# Mutating a minibinder against a bacterial VOC family protein

The starting design is a 91-residue minibinder that lays its β-sheet against a bacterial VOC family protein, with a loop extending the contact to one side. Every structure and binding outcome here comes from a computer prediction, and none has been measured in the laboratory.

Target: MSASPPRSSKGLPGLRGTEHIGLTVPDFDAAVDFFTRVIGCDFVLDGGTYADPDFMERQIGVDRQARFRWGFVRCGNGPNFEIFEYSAPDQTDAPPRNSDIGGHHLAFYVDDIEAAVAHLKAQGVTVQGDIQRIEEGPAVGSLWVYFLSPWGLQMELVSYPNGKGPEDSPARRLWHPGRPGQ

Starting design: MLSEEELEEKLAKLTEKAIERFAKVLGISEEDIHPYSLVKEEKFVVFLEIKKDGKIYFVYIKYDPETGELKLRNMSRRANRLDLKKFKDIV

The two are predicted to dock like this:
């Protein structure tokens, strides 16, 4: 049994790690279907629907008429994803590009990136170009490729069977979903 | 309220109509339009990924069981969004 070093006392007291990332999607059920059937996550919590004008305004900072359906998927040993489908009168369907501030993508570690790409293609998922290998620098040896969800969220497959990244201390080692104790 | 079978049939007809209309108006092959759809409970959604001139566009159509209406919306992440006014006849 290995314990991580204590975190700096400068940060959040008692911090244990990233618990989840929230995502707003155009359709809750279709997103859960994609995360479970295509990606392989588990649907672990259905939170149902919620609407409360004071809560939306004060606790979330969105339009008082907003409402949402929400739930959680768990992707292996990684953080949970909190899936939201909002409706609101001021809602926009134009998510940011990767180059826009607020842009983001999700990366999934797989053991066999070639097999994962074949699986995605068999499911009709757009894979953006060919698998890339990082040839130089601190991430050398990493394999990666981007893909798109049905609603255009950029996602990524990543694999590094021969290692990558900084390894000069446990505090500088990247977290690996297949080795959660490290 | 439509049965699940009626929803599946409505979705299939809508998907075929949407692909044909987008391909015709945009001047592309129907093979450049890739649908992803789900019927669940009393509603459905179809997402369309549309490839044109090296760019990818995303739109979706949702059926609202409370109103019985179809809504067509833009989901394109890039500045090259589609002008959906030409496609209102789909919904």
């Amino acid at each position: 049994m290995s314990a991580s070093p204590p975190r700096s006392s400068k940060g959040l007291p008692g911090l244990r790690g990233t618990e989840h990332i929230g995502l707003t999607v155009p359709d809750f059920d279709a997103a859960v279907d994609f995360f479970t059937r295509v990606i392989g996550c588990d649907f672990v919590l259905d939170g149902g629907t919620y609407a409360d004008p004071d809560f939306m305004e004060r606790q979330i900072g969105v339009d008082r008429q907003a409402r949402f359906r929400w739930g959680f998927v768990r992707c292996g040993n990684g953080p949970n994803f909190e899936i939201f489908e909002y409706s609101a009168p001021d809602q926009t369907d134009a998510p940011p590009r990767n180059s826009d501030i607020g842009g983001h993508h999700l990366a999934f570690y797989v053991d066999d990136i070639e097999a994962a790409v074949a699986h995605l293609k068999a499911q009709g998922v757009t894979v953006q170009g060919d698998i890339q290998r990082i040839e130089e620098g601190p991430a050398v040896g990493s394999l990666w490729v981007y893909f798109l969800s049905p609603w255009g969220l950029q996602m990524e497959l990543v694999s590094y069977p021969n290692g990558k990244g900084p390894e000069d201390s446990p505090a500088r080692r990247l977290w690996h979903p297949g080795r959660p104790g490290q | 309220m439509l049965s699940e079978e009626e929803l599946e049939e409505k979705l299939a007809k809508l998907t075929e109509k949407a692909i044909e209309r987008f391909a015709k108006v945009l001047g592309i092959s129907e093979e450049d339009i890739h649908p992803y759809s789900l019927v669940k409970e009393e509603k459905f959604v179809v997402f369309l990924e549309i490839k044109k001139d090296g760019k990818i566009y995303f739109v979706y159509i949702k059926y609202d069981p409370e109103t019985g209406e179809l809504k067509l919306r833009n989901m394109s992440r890039r500045a090259n969004r589609l002008d959906l006014k030409k496609f209102k006849d789909i919904v």

The sheet covers a nonpolar patch formed by target Pro26, Ala30, Pro150 and Trp151, bordered by the acidic Asp27, Asp29 and Asp33. The loop reaches toward target Ala94 through Asn98. Each mutant is made from the best design so far, the incumbent, and compared with it. All mutations are in the binder.

## Glu49→His/Met75→Leu

Glu49, on strand 2, hydrogen-bonds to target Thr126, while Met75, in the loop, rests on target Pro26, Pro95 and Trp151. What do histidine and leucine do here?

The mutant is predicted to bind better and becomes the incumbent. His49 keeps the Thr126 bond, lies against target Pro150 and bonds to the backbone of target Ser149 and Pro150. Leu75 retains Pro26 and Trp151. The backbone bonds may explain the gain, though neither mutation is tested alone.

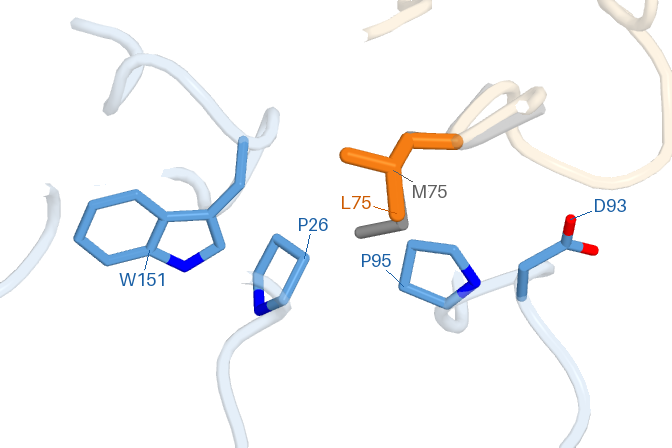
Met75→Leu, with the old side chain gray, the new one orange and target Pro26, Asp93, Pro95 and Trp151 blue. The close-ups each come from a single predicted structure, whose polar contacts are dashed; the discussion ignores those that don't recur across predictions.

## Lys40→Phe

On strand 1, Lys40 leans against target Asp29. Does an aromatic ring make a difference?

Predicted binding hardly moves, so the incumbent stays. Phe40 touches the same aspartate, suggesting that this contact needs no positive charge.

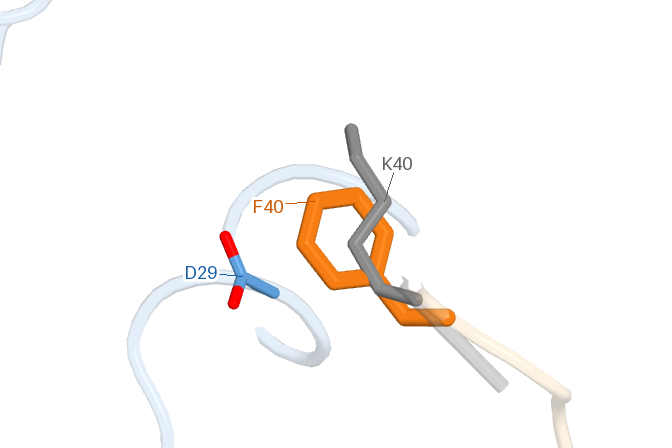
Lys40→Phe beside target Asp29.

## Lys43→Tyr/His49→Ser

Lys43, on strand 2, forms salt bridges with target Asp27 and Asp29, and His49 bonds to target Thr126, Ser149 and Pro150. How do tyrosine and serine compare?

The pair is expected to hurt and is dropped. Tyr43 hydrogen-bonds to Asp29 in place of the salt bridges, and Ser49 keeps only Thr126, probably being too short to reach the target backbone. Either loss could matter.

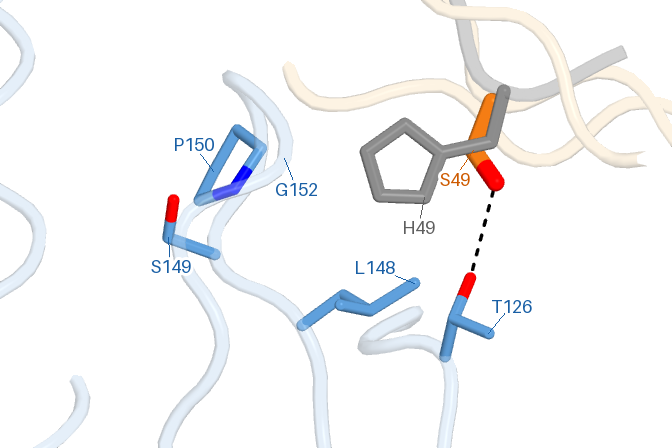
His49→Ser near target Thr126, Ser149 and Pro150.

## Leu38→Lys/Phe47→Val

Leu38, on strand 1, contacts target Asp29, Ala30 and Asp33. Phe47, on strand 2, covers the nonpolar patch. What follows from adding a charge at one and shrinking the other?

Predicted binding is far worse, and the mutant is discarded. It cannot be placed reliably on the target, so its contacts are unknown. Plausibly, valine leaves the patch uncovered, or lysine is costly to bury against Ala30.

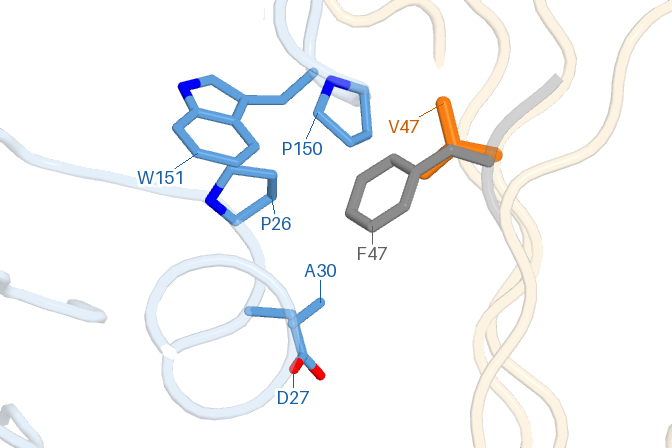
Phe47→Val, overlaid on the incumbent's pose, with target Pro26, Ala30, Pro150 and Trp151.

## Phe47→Leu/Arg77→Phe

Phe47 spans target Pro26, Ala30, Pro150 and Trp151, while the loop's Arg77 lies against target Arg97. What if the sheet loses a ring and the loop gains one?

This is expected to hurt greatly, and the incumbent stands. Leu47 reaches only Pro150, whereas Phe77 still meets Arg97. Lost coverage of the patch is the likelier cause, although Phe77 may contribute.

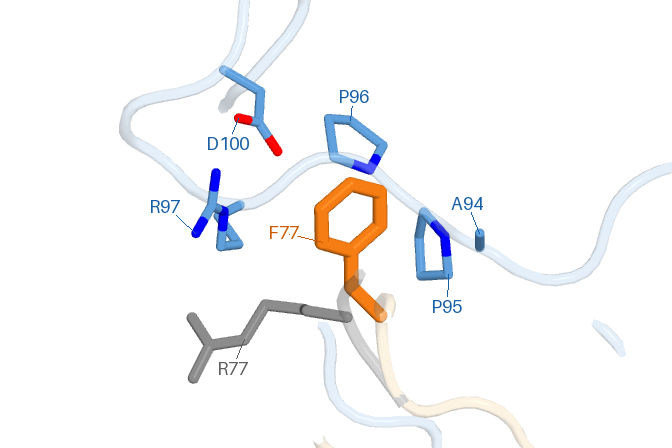
Arg77→Phe near target Pro95, Pro96 and Arg97.

## Tyr60→Arg/Arg78→Gln

Tyr60, on strand 3, sits on target Pro26, and the loop's Arg78 has no lasting contact in the incumbent. How does moving a positive charge from loop to sheet fare?

The mutant is predicted to bind worse and is set aside. Arg60 gains a salt bridge to target Asp27, but neither it nor binder Phe47 now touches Pro26. The charge pair apparently fails to repay the lost packing.

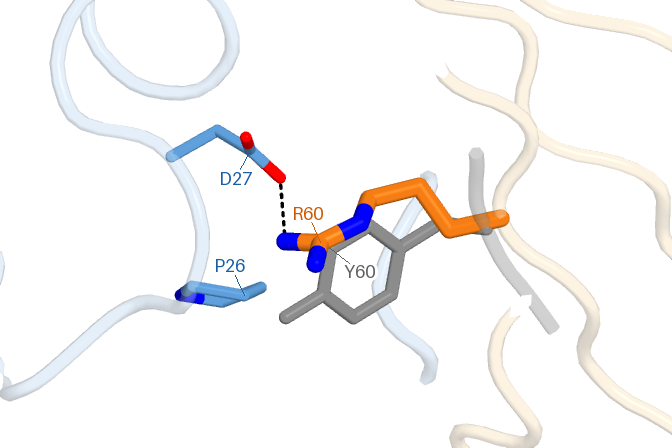
Tyr60→Arg beside target Pro26 and Asp27.

## His49→Asn

His49 bonds to target Thr126 and the backbone of Ser149 and Pro150. What changes with a small amide?

Binding is expected to stay about level, and histidine remains. Asn49 keeps only the Pro150 backbone bond. Since glutamate and serine reach just Thr126, that backbone may be the more valuable partner.

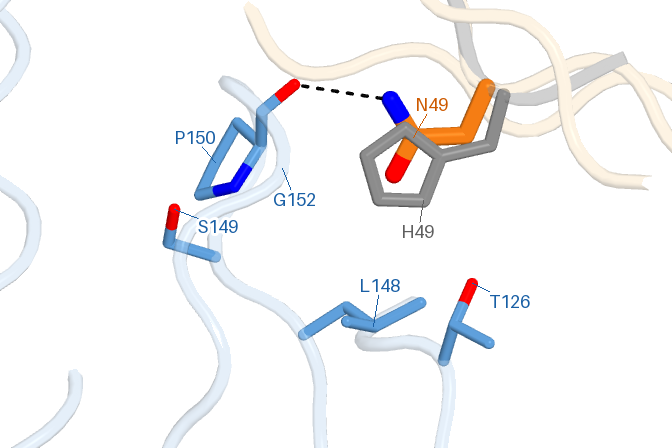
His49→Asn with target Thr126, Ser149 and Pro150.

## Tyr36→Phe/Lys43→Thr

Tyr36, on strand 1, rests on target Phe34 and Pro150 and hydrogen-bonds to target Asp33, Arg37 and the Phe34 backbone. Lys43 pairs with target Asp27 and Asp29. What happens without the hydroxyl and the charge?

The prediction is essentially unchanged, and neither mutation is kept. Phe36 preserves the ring contacts, Thr43 has no stable partner, and binder Arg77 gains a bond to the backbone of target Gly152. The lost polar contacts seem dispensable, perhaps because water can replace them.

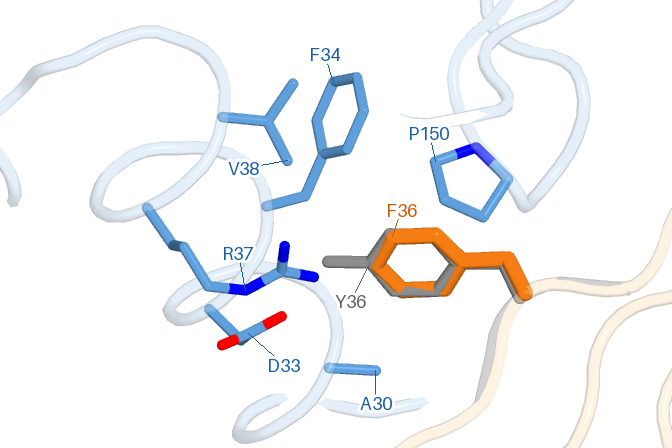
Tyr36→Phe among target Asp33, Phe34, Arg37 and Pro150.

## Tyr36→Phe/Leu38→Val/Ile56→Leu

Tyr36 and Leu38 line the target helix carrying Asp29, Ala30 and Asp33, while Ile56, on strand 3, grazes target Thr126 and Leu148. What do three conservative swaps add up to?

Together they are expected to hurt, so the incumbent holds. Phe36 loses its hydrogen bonds but adds target Val38, binder Val38 loses Asp29, and Leu56 remains marginal. Because Phe36 is tolerated in the previous mutant, suspicion falls mainly on the shorter side chain at binder position 38.

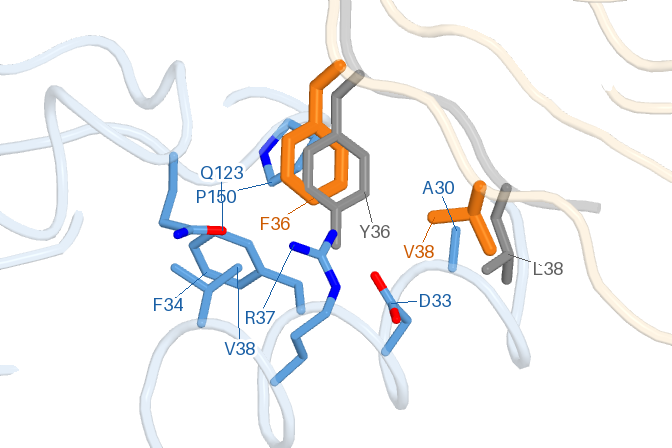
Tyr36→Phe/Leu38→Val against target Ala30, Asp33, Phe34 and Val38.

## Tyr36→Lys

Tyr36 sets its ring on target Phe34 and Pro150, close to target Asp33 and Arg37. How does a flexible, positive side chain fare here?

It is predicted to bind worse, and tyrosine stays. Lys36 touches Pro150 and bonds to the backbone of target Gln123, but leaves Phe34 and sits near the positive Arg37. Lost ring packing and repulsion probably both count.

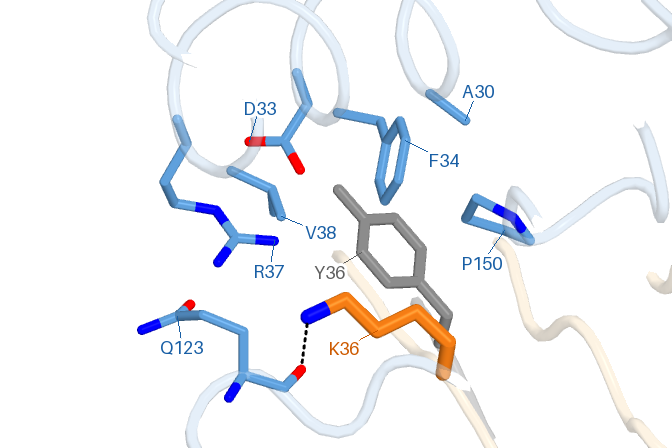
Tyr36→Lys near target Phe34, Arg37, Gln123 and Pro150.

## Arg77→Pro

Arg77 lies against target Arg97. What does proline do at this loop position?

The mutation is expected to help, giving a new incumbent. Pro77 meets the same arginine, so contacts alone do not explain the gain. Proline may stiffen the loop, and it removes a positive charge near Arg97.

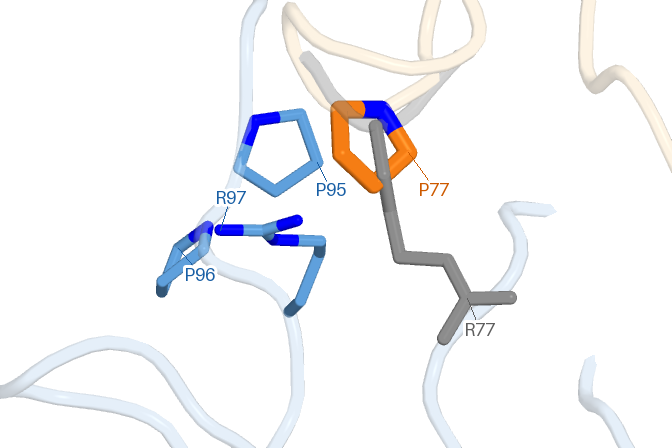
Arg77→Pro beside target Pro95, Pro96 and Arg97.

## Lys40→Arg/Leu75→Arg/Pro77→Arg

Lys40 touches target Asp29, Leu75 target Pro26 and Trp151, and Pro77 target Arg97. What if all three become arginine?

Far worse binding is predicted, and none is retained. Arg40 still meets Asp29. Arg75 trades Trp151 for target Asp93, while Arg77 pairs with target Asp100 but brings its charge close to Arg97. Binder Lys43 also loses its salt bridges. Undoing the proline probably costs something, as may uncovering Trp151.

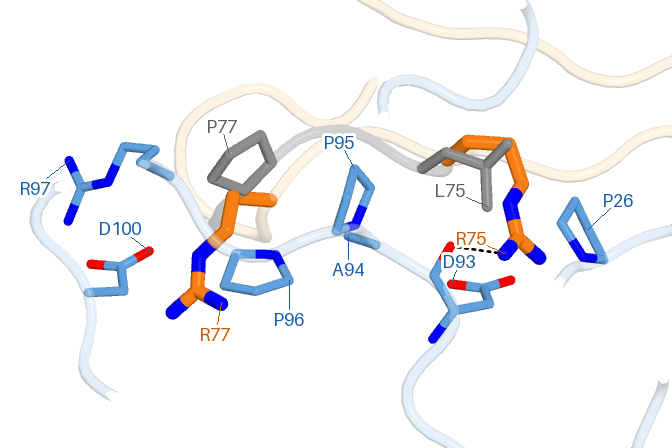
Leu75→Arg/Pro77→Arg with target Pro26, Asp93, Arg97, Asp100 and Trp151.

## Tyr36→Phe/Tyr57→Lys/Phe58→Ile

Tyr36 bonds to target Asp33 and Arg37. On strand 3, Tyr57 has no regular target partner, and Phe58 contacts target Leu148 and Gly152. Does changing these three aromatics matter?

Predicted binding is much the same, leaving the incumbent in place. Phe36 lies on target Phe34, Val38 and Pro150, Lys57 finds no partner, and Ile58 shifts to target Trp151. Binder Lys43 loses its salt bridges as binder Tyr60 gains a bond to target Asp27, so gains and losses may cancel.

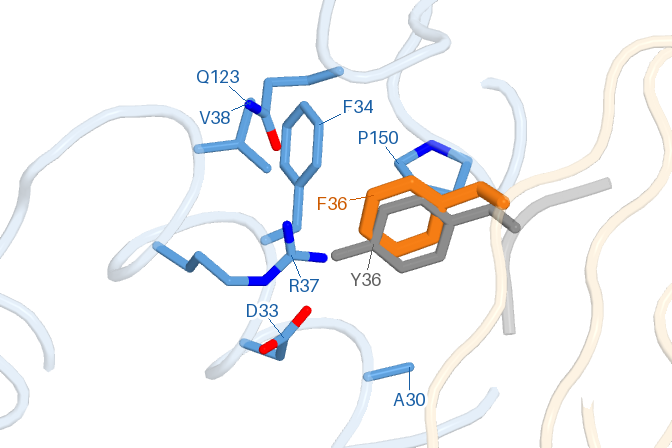
Tyr36→Phe with target Phe34, Val38 and Pro150.

## Lys43→Arg/Phe47→Trp/Ala79→Gln

Lys43 pairs with target Asp27 and Asp29, Phe47 covers the nonpolar patch, and the loop's Ala79 brushes target Arg97. What comes of enlarging all three?

The combination is expected to hurt and is not kept. Arg43 preserves the salt bridges, Trp47 adds Asp27 to its contacts, and Gln79 settles against Arg97. Binder Tyr60, however, loses target Pro26. The bulkier tryptophan may crowd it, but the contacts give no firm explanation.

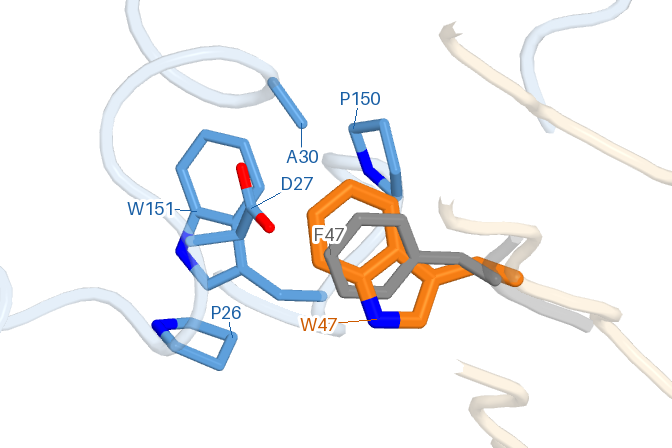
Phe47→Trp over target Pro26, Asp27, Ala30, Pro150 and Trp151.

## Phe58→Ile/Arg78→Pro/Leu82→Ile

Phe58 contacts target Leu148 and Gly152. In the loop, Arg78 now touches target Ala94, while Leu82 has no persistent contact. How does this trio fare?

It is predicted to bind better and becomes the incumbent. Ile58 only skims target Pro150, Trp151 and Gly152, and neither Pro78 nor Ile82 holds a target contact. Binder Tyr60 again bonds to target Asp27 as binder Lys43 loses its salt bridges. These contacts do not account for the gain, which might come from a second proline steadying the loop.

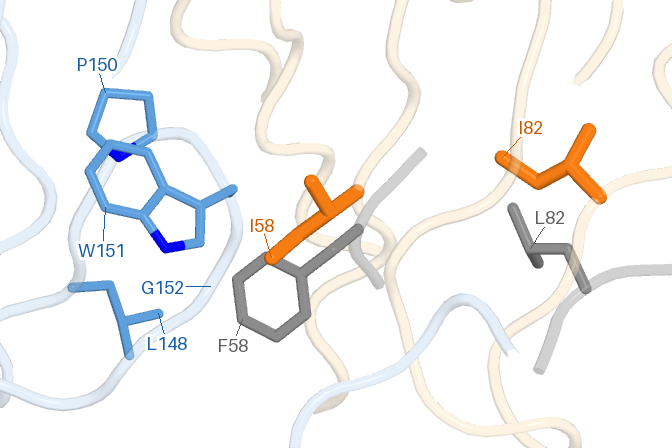
Phe58→Ile/Leu82→Ile with target Leu148, Pro150, Trp151 and Gly152.

## Glu49→His/Phe58→Ile/Met75→Leu/Arg77→Pro/Arg78→Pro/Leu82→Ile

This incumbent is the best design overall. It is predicted to bind far better than the start, with a confidently modelled interface.

Final design: MLSEEELEEKLAKLTEKAIERFAKVLGISEEDIHPYSLVKEEKFVVFLHIKKDGKIYIVYIKYDPETGELKLRNLSPPANRIDLKKFKDIV

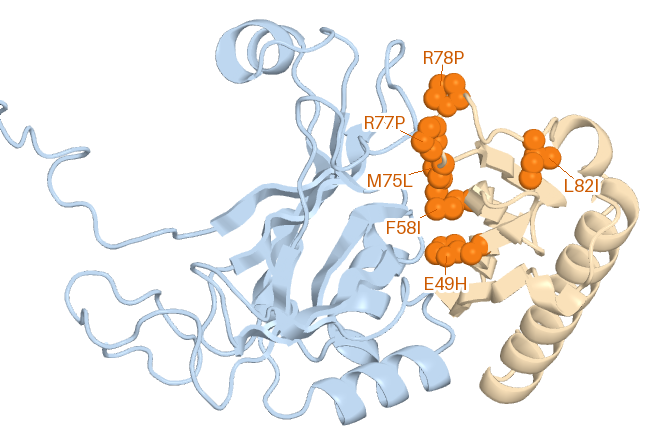
The final complex, with the target pale blue, the binder pale orange and side chains that differ from the start as orange spheres.

## What this target wants

The predictions favor a binder that covers the nonpolar patch, with Phe47 on target Ala30, Pro150 and Trp151, and Leu75 on target Pro26 and Trp151. Along the target helix, they favor leucine at binder position 38 and an aromatic ring at 36. Position 49 suits histidine or asparagine, which bond to the backbone of target Pro150, and position 77 suits proline beside target Arg97.

Around the edge, binder Tyr60 and Lys62 engage target Asp27, and binder Arg73 engages target Gln91 and Asp93. Positive charge at binder positions 40 and 43 appears optional.

The predictions argue against lysine at 36 and arginine at 77. Less certainly, since these mutations come only in combinations, they also discourage resizing Phe47, shortening or charging Leu38, serine at 49, and arginine at 60 or 75. Even beside the target's acidic residues, they do not favor trading nonpolar packing for a salt bridge.